Designing a Minibinder Against the EF1B Guanine Nucleotide Exchange Domain

A tyrosine on one of the target's loops is the landmark of this site, which also takes in neighbouring strands and an aspartate-bearing loop. The target is the guanine nucleotide exchange domain-containing beta/delta subunit of translation elongation factor EF1B, and the binder is a 64-residue, three-helix protein. All structures and binding effects here are computed from modelled interfaces rather than measured.

Target sequence: RATLMTRLPSAKSRYVLPATPPATPNDASDEEDIDLFGSDDEAESAEVARIKEKRLAEYAAKKSKKPALIAKSSILLDVKPWDDETDMSKLEECVRSVSMDGLLWGQSKLVPVGYGIKKLQIGCVVEDDKVGTDMLEEAITAFEEYVQSVDVAAFNKI

Starting binder: SEAERRIEEIMREVRRLEGPRGRDMLWVLMIVYRRAEGISRAFRRRARAFMERAYRRLEAARHQ

Here is the predicted structure of the unmutated complex.
């Protein structure tokens, strides 16, 4: 009895080559060519599987050429005070006092939004598996004397 | 009055904006409203009701 999508055969066929990867390097050459079975015996089947695993690992390592062994993101936050009389220097000190493993603060600026009112826009770099935007928002809004709210203005993986 | 006119202008912007820009403008509206002088009691009540509705609308959408 088959499922609705039985496109994949039981892939245990001995001759099911992982034919796909060579689809391209074989503009012409080896789809049917060299390979052939002719050169290998059964013991090599296990060896081929091990080689494929190794190649997948090497490919993954090459593809992530950025030695981004640690995934990071760039985040831009809008921090909004309670009013236009809020001491924005003190507000920024509060924001920058937020410290946690994997967080690095960057540059900031005051952004005018009209009517004489400004918000603090501040950037940071975070390690994705250690720091999330919800953690930052919670920590920053805890400064209830200064911070009315926080929004994420931009989020980019590095 | 001029203050009422300014608040009306900002309320009009808040009414049509969504997402982060709407939240920015509502935040501005709250500041301008709090500083306003010379606005009638009826206008103040209407503006406050508007801000409460706008806050609920814009915060509910934040989880979308």
């Amino acid at each position: 009895r088959a499922t609705l999508m039985t496109r994949l055969p039981s892939a245990k066929s001995r001759y099911v080559l992982p034919a796909t990867p060579p689809a391209t390097p074989n503009d012409a050459s080896d789809e049917e060519d060299i390979d052939l079975f002719g050169s290998d015996d059964e013991a090599e089947s296990a060896e081929v599987a091990r080689i494929k695993e190794k190649r997948l690992a090497e490919y993954a390592a090459k593809k992530s050429k950025k030695p981004a062994l640690i995934a990071k993101s760039s985040i831009l936050l809008d921090v909004k005070p309670w009013d236009d009389e809020t001491d924005m220097s003190k507000l920024e000190e509060c924001v920058r006092s937020v410290s946690m493993d994997g967080l690095l603060w960057g540059q900031s600026k005051l952004v005018p939004v009209g009517y004489g009112i400004k918000k603090l826009q501040i950037g940071c770099v975070v390690e994705d598996d250690k720091v999330g935007t919800d953690m930052l928002e919670e920590a920053i809004t805890a400064f209830e004397e200064y911070v009315q709210s926080v929004d994420v203005a931009a989020f980019n993986k590095i | 009055s001029e203050a009422e006119r300014r608040i009306e202008e900002i309320m009009r912007e808040v009414r049509r904006l969504e997402g982060p820009r709407g939240r920015d403008m509502l935040w501005v509206l709250m500041i301008v409203y709090r500083r306003a002088e010379g606005i009638s009691r009826a206008f103040r009540r209407r503006a406050r009701a508007f801000m409460e509705r706008a806050y609920r609308r814009l915060e509910a959408a934040r989880h979308q």

Each mutant is built on the working design, initially the starting binder, and compared with it. Its edits carry forward only if it comes out ahead. Edited positions always belong to the binder.

1. Q: What does E9→P do in helix 1? A: Predicted binding is essentially unchanged. E9 only grazes the target's Y115, and proline makes no lasting contact. The binder moves a little, with its R6 leaving Y115 and its R35 gaining a salt bridge to the target's D83. Proline often disrupts helices, but this peripheral position appears to tolerate it.

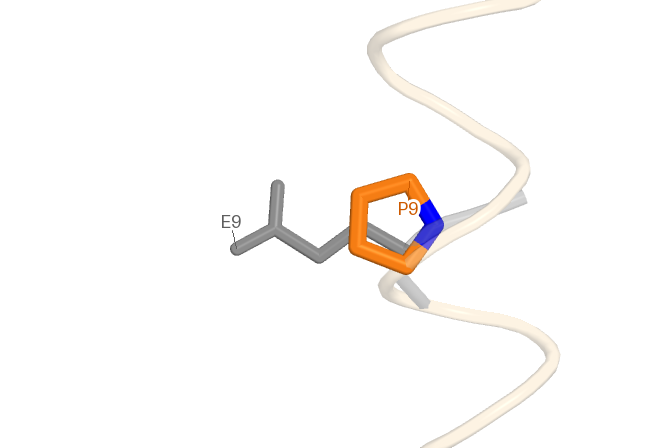
E9→P, with the old binder laid onto the new pose and no target residue near enough to draw; close-ups show old side chains in gray, new ones in orange and target residues in blue. The close-ups each come from a single predicted structure, whose polar contacts are dashed; some don't hold up in repeat predictions, and the text doesn't count them.

2. Q: How does I10→Y/R35→K, spanning helices 1 and 2, fare? A: It is predicted to weaken binding. Y10 still rests against the target's Y115, and K35 keeps the salt bridge to D84 while adding one to E85. However, the binder repositions: its V28 leaves the target's V113, and its R62 loses links to E137 and the V150 backbone. These indirect losses may outweigh the new bridge, though neither edit can be singled out.

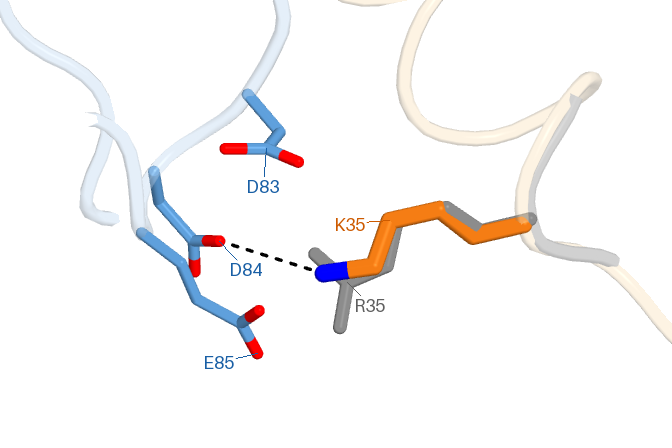
R35→K beside the target's D83, D84 and E85, with the old binder laid onto the new pose.

3. Q: What follows from W27→I in helix 2? A: The mutant comes out far behind in the prediction, with no reliable bound arrangement. W27 lies against the target's K80, P81, V113, I117, K118 and K119 and hydrogen-bonds to the P81 backbone. Isoleucine is hydrophobic too, but probably cannot replace either the broad ring or its NH donor.

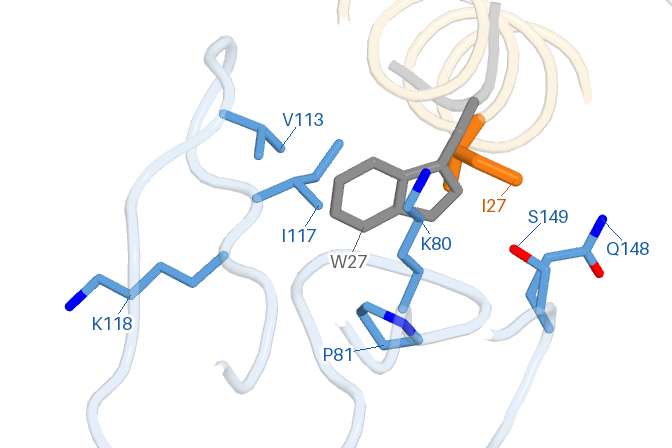
W27→I among target residues including K80, P81, V113 and I117.

4. Q: What about E9→S/W27→V/I31→R/R35→K? A: Predicted binding is much weaker, and the model cannot place the binder with confidence. Valine is even smaller than the isoleucine just tried at 27. Arginine also puts a charge where I31 nestles against the target's W82, D83 and I117. Either could be damaging, but the edits are not separated.

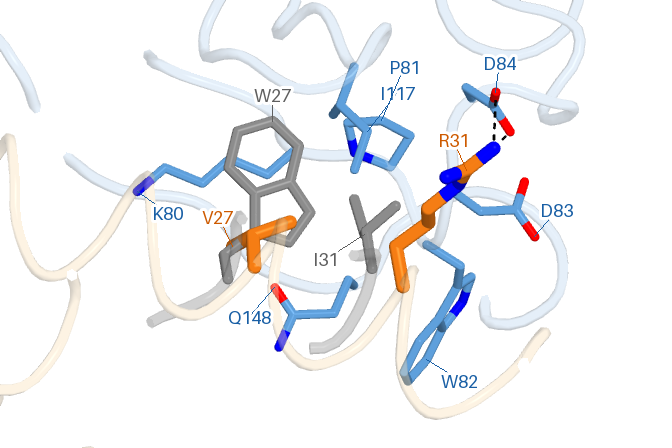
W27→V and I31→R near the target's K80, P81, W82, D83 and I117.

5. Q: What is the effect of D24→W in helix 2? A: It is predicted to weaken binding sharply, leaving no trustworthy docking. D24 forms salt bridges with the target's K80 and K119, although it also sits near the like-charged D78 and D151. A bulky ring gives up those bridges and probably crowds this polar spot.

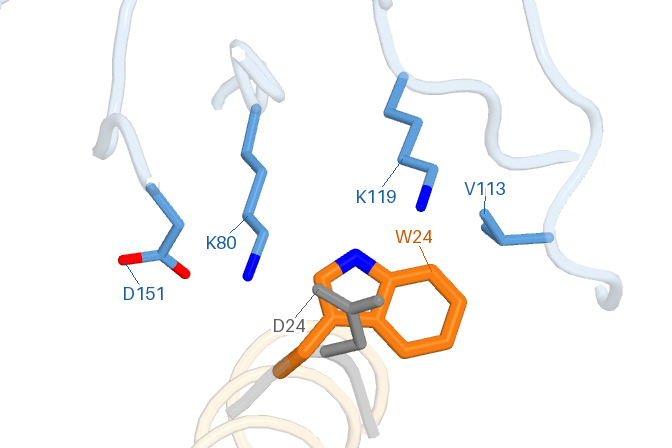
D24→W beside the target's K80, V113, K119 and D151.

6. Q: How does helix 2 respond to R23→Y/W27→Y/R34→K/R35→Q? A: The mutant is predicted to bind more weakly. Y27 retains much of the tryptophan's packing and its hydrogen bond to the target's P81, suggesting that a large aromatic donor partly substitutes. Meanwhile, position 23 loses its salt bridge to the target's D151, 34 its hydrogen bond to the W82 backbone, and 35 its bridge to D84. New contacts with the target's L8 and P9 in the altered pose apparently do not compensate.

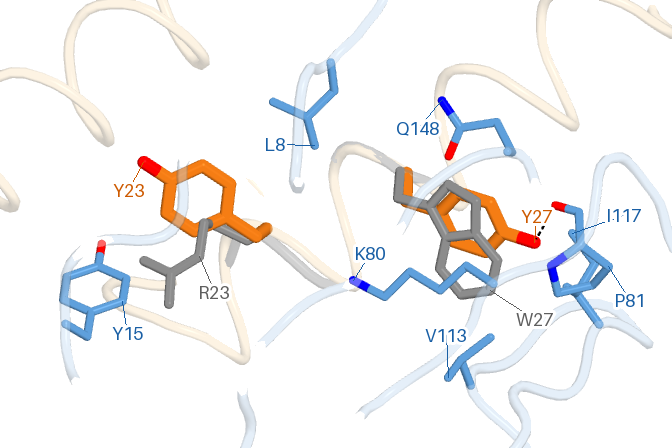
W27→Y and R23→Y near the target's L8, K80, P81 and I117, with the old binder laid onto the new pose.

7. Q: What happens with the charge reversals E9→R/R35→E? A: The prediction is about level with the working design. R9, like E9, only brushes the target's Y115. E35 gives up the D84 salt bridge and sits near the target's negative D83, which should be unfavorable. The contacts do not explain the tie, but it suggests that this bridge is dispensable.

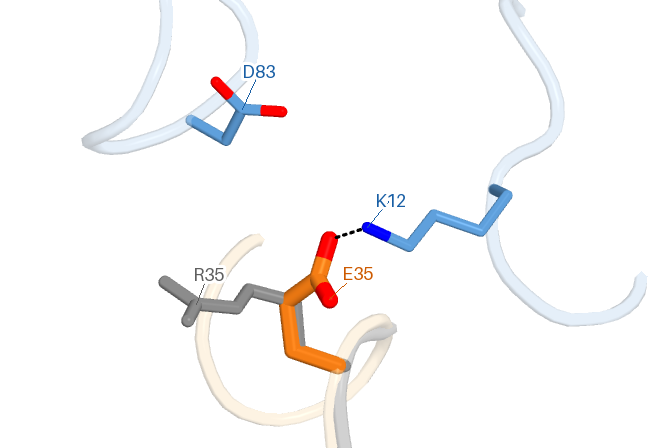
R35→E near the target's K12 and D83, with the old binder laid onto the new pose.

8. Q: Where does R23→Y/V28→I leave the design? A: It comes out behind in the prediction. I28 meets the same target residues as valine: V113, Y115 and I117. Y23 only skims K80 and D151, forfeiting arginine's salt bridge to the latter. That loss is a plausible cause, although the larger I28 could contribute to a repositioning that takes the binder's V32 off Y115.

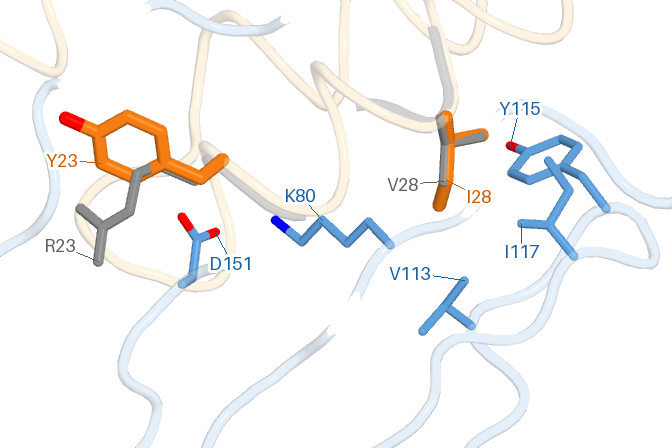
V28→I and R23→Y with the target's V113, Y115, I117 and D151, the old binder laid onto the new pose.

9. Q: What does E9→Y/W27→H bring? A: Binding is predicted to weaken greatly. Y9 remains marginal to the target's Y115. H27 keeps the hydrogen bond to the target's P81 and adds one to Q148, but no longer covers V113, I117, K118 or K119. Since position 9 has tolerated other changes, the smaller ring is the likelier culprit: hydrogen bonding seems insufficient without hydrophobic coverage.

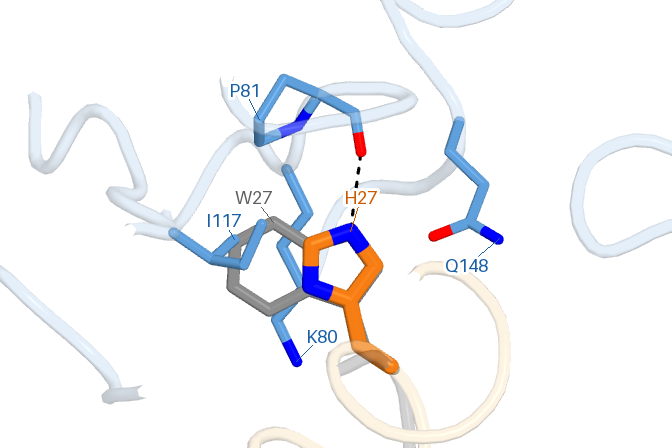
W27→H near the target's K80, P81, I117 and Q148, with the old binder laid onto the new pose.

10. Q: And W27→Q on its own? A: This mutant falls far behind in the prediction and has no dependable binding geometry. Glutamine can donate a hydrogen bond but offers no flat face to the target's P81, V113 and I117. Together with the isoleucine result, this suggests that the site needs size and aromatic shape.

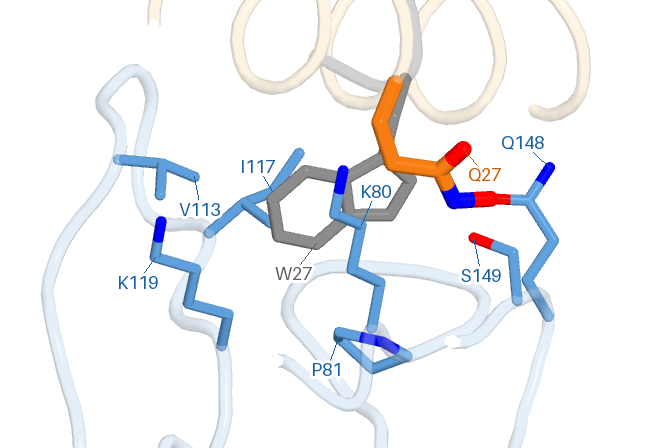
W27→Q among target residues including K80, P81, V113 and I117.

11. Q: What comes of P20→Q, near the start of helix 2? A: It is predicted to strengthen binding. Proline makes only glancing contact with the target's D151, whereas the longer glutamine reaches A153. The binder resettles, losing V32's contact with the target's Y115 and R62's hydrogen bond to V150. Added reach or a less constrained backbone may explain the net gain. The working design now carries Q20.

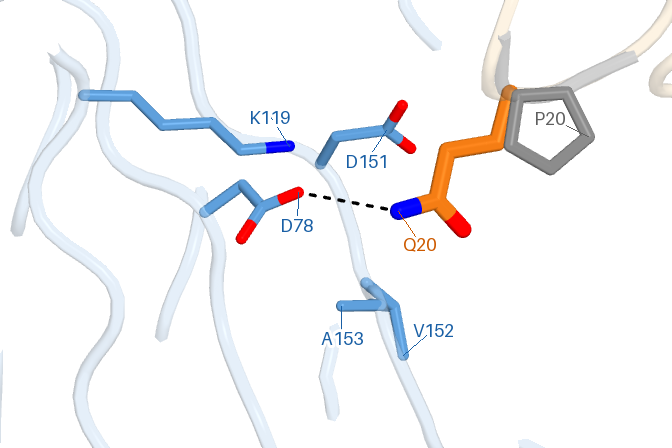
P20→Q beside the target's D151, V152 and A153, with the old binder laid onto the new pose.

12. Q: Does R41→S in helix 3 make a difference? A: Predicted binding stays about the same. Neither side chain makes persistent contact with the target, so the lost charge and bulk probably have little to act on.

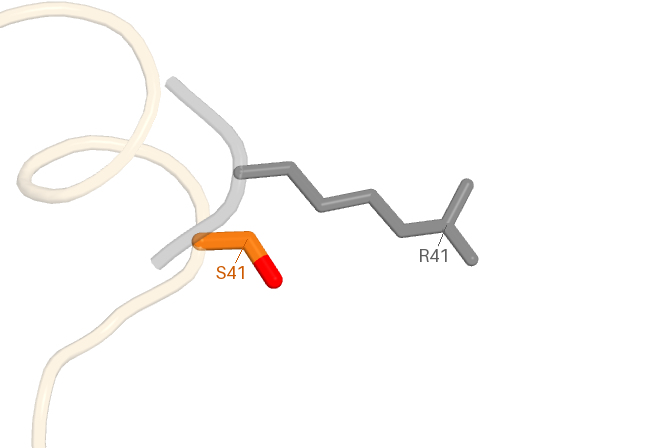
R41→S, with no target residue near enough to draw.

13. Q: How does R23→P/R35→M/R48→L/R62→Q compare? A: It is predicted to bind far more weakly, and no convincing complex emerges. R48 has no regular target partner, but R23 and R62 both form salt bridges with the target's D151, and R35 with D84. All these bridges are removed, and proline may also distort the binding helix. The blame cannot be assigned to one edit.

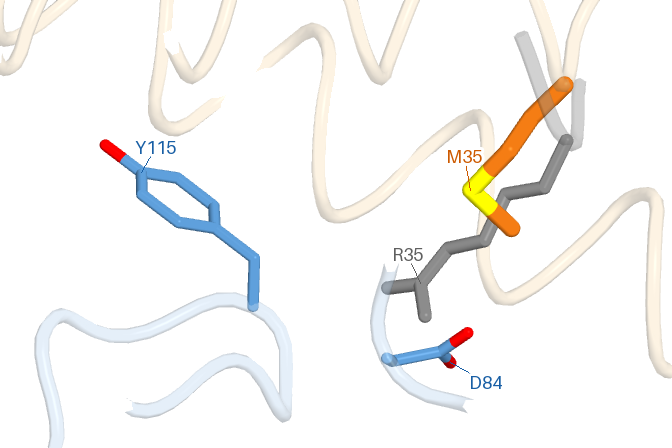
R35→M near the target's D84 and Y115.

14. Q: What results from R6→T/R15→E/R21→E/M25→R, across helices 1 and 2? A: The mutant comes out ahead in the prediction. T6 keeps arginine's contact with the target's Y115, while positions 15 and 21 stay off the interface. M25 only grazes the target, but R25 hydrogen-bonds to its V113 backbone. The binder's V32 and R35 also settle against Y115, although Q20 loses its packing with A153. Closer engagement of the tyrosine's loop may explain the gain, with no single edit isolated. All four join the working design.

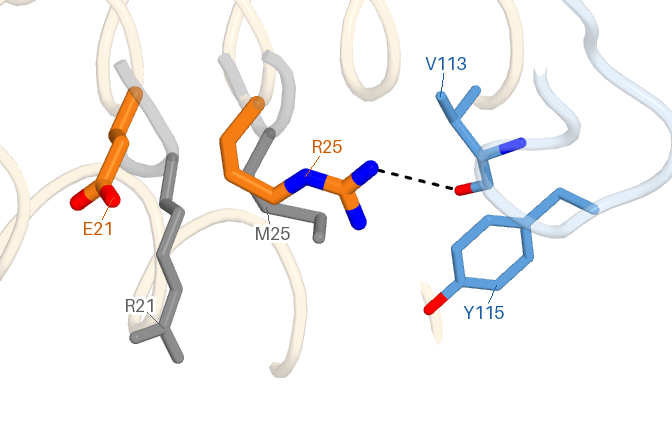
M25→R and R21→E, shown with the target's V113 and Y115.

15. Q: What does R23→Q/R34→A do in helix 2? A: Weaker binding is predicted. Q23 merely brushes the target's K80 and loses the salt bridge to D151. R34 has only a faint contact with the target's D83 at this stage, so its removal seems less likely to matter. The result fits a need for positive charge at 23, even though Q20 gains a hydrogen bond to the target's V152 backbone.

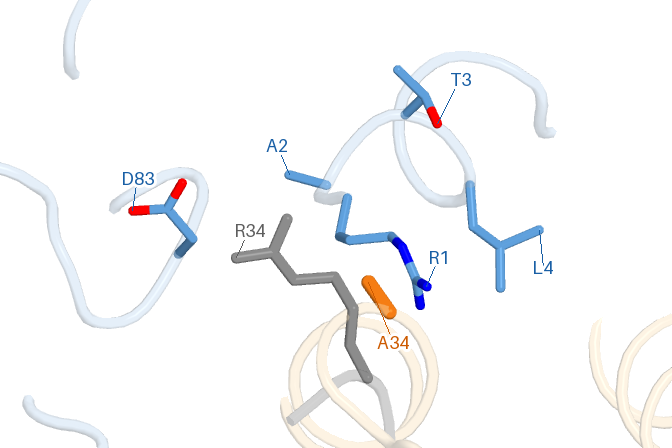
R34→A near the target's R1, A2, T3, L4 and D83.

16. Q: How about Q20→Y/R23→D? A: The prediction puts it far behind, without a credible docked structure. D23 replaces the partner of the target's D151 with a like charge, inviting repulsion. Y20 also adds bulk where glutamine lightly meets D78, D151, V152 and A153. The charge reversal is a reasonable suspect, but the tyrosine may share the cost.

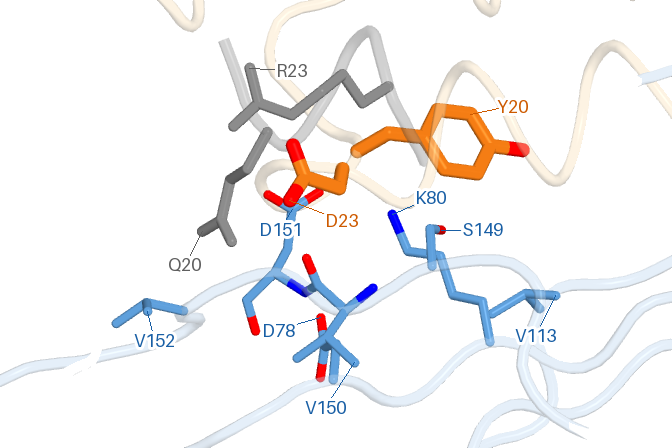
Q20→Y and R23→D near the target's D78, K80, D151 and V152, with the mutant laid onto the earlier design's pose.

17. Q: What changes with R34→H? A: There is no appreciable change in predicted binding. Histidine drops arginine's faint contact with the target's D83, while the binder's Q20 picks up a hydrogen bond to the A153 backbone. This tolerance supports the inference that position 23 accounts for the loss in mutant 15.

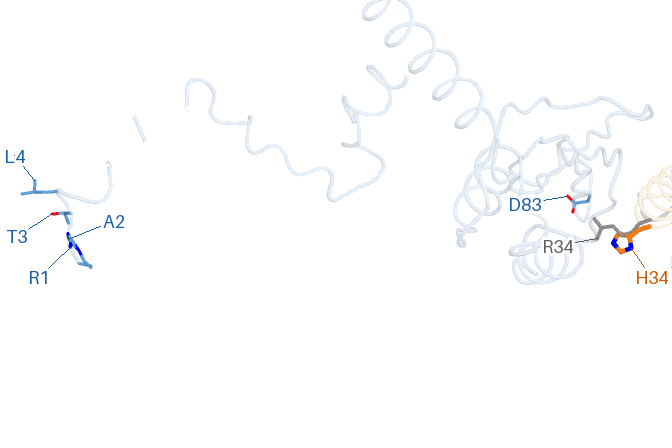
R34→H near the target's R1, A2, T3, L4 and D83.

18. Q: What is the outcome of Q20→K/D24→Q in helix 2? A: The mutant is predicted to bind more tightly. K20 lies along the target's D151 and hydrogen-bonds to the backbone of V152 and A153. Q24 trades the salt bridges with K80 and K119 for a hydrogen bond to K119, and removes a negative charge near D78. The binder's W27 also gains contact with Q148, and its R34 bonds to the W82 backbone. Both edits plausibly suit this acidic stretch, though their shares are unknown, and both enter the working design.

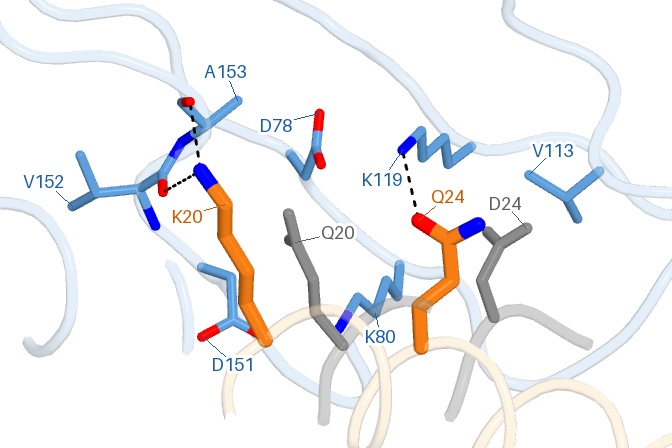
Q20→K and D24→Q beside the target's D78, K119, D151, V152 and A153.

19. Q: What does I31→S do, further along helix 2? A: It is predicted to weaken binding severely. Serine still touches the target's D83 and I117, but swaps packing against W82 for a hydrogen bond to its backbone. The binder slips, undoing K20's packing with D151, W27's with Q148 and R34's bond to W82. A small polar group apparently cannot replace isoleucine's hydrophobic bulk.

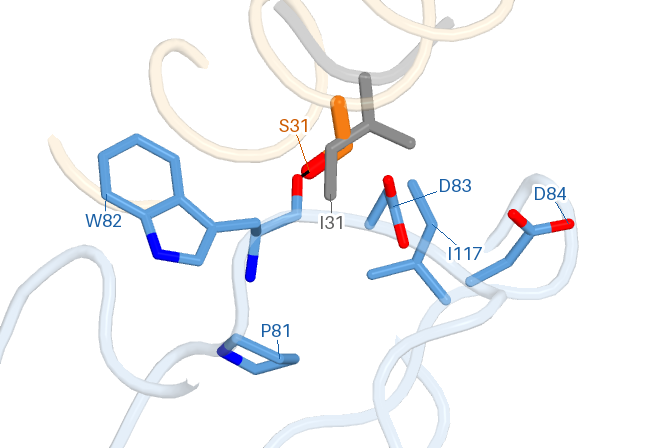
I31→S near the target's P81, W82, D83, D84 and I117.

The best design overall is mutant 18, which carries R6→T/R15→E/P20→K/R21→E/D24→Q/M25→R relative to the start. It is predicted to bind far more tightly than the starting binder, with a confidently modelled interface.

Final binder: SEAERTIEEIMREVERLEGKEGRQRLWVLMIVYRRAEGISRAFRRRARAFMERAYRRLEAARHQ

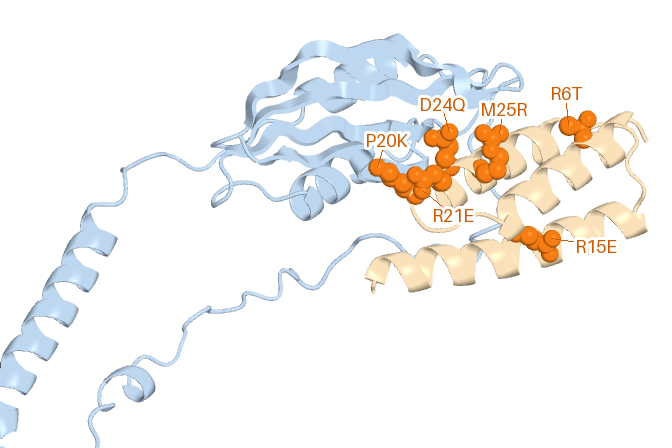
The whole final complex, with the target in pale blue, the binder in pale orange and side chains that differ from the start as orange spheres.

The predictions favor a binder built around helix 2. Its core is tryptophan at 27, covering the target's V113 and I117 and hydrogen-bonding to the P81 backbone, with a substantial hydrophobic residue such as isoleucine at 31 against W82. The binder's T6, I10, V28, V32 and R35 surround the target's Y115.

Around the target's D151, the predictions favor positive charge: arginine at 23, supported by R62, and lysine at 20 reaching the adjacent strand's backbone. Glutamine at 24 works alongside that lysine, while positions 9, 34, 35 and 41 appear more forgiving. The changes to avoid are smaller side chains at 27, a small polar one at 31, a bulky ring at 24 and, judging from combined edits, loss of the positive charge at 23.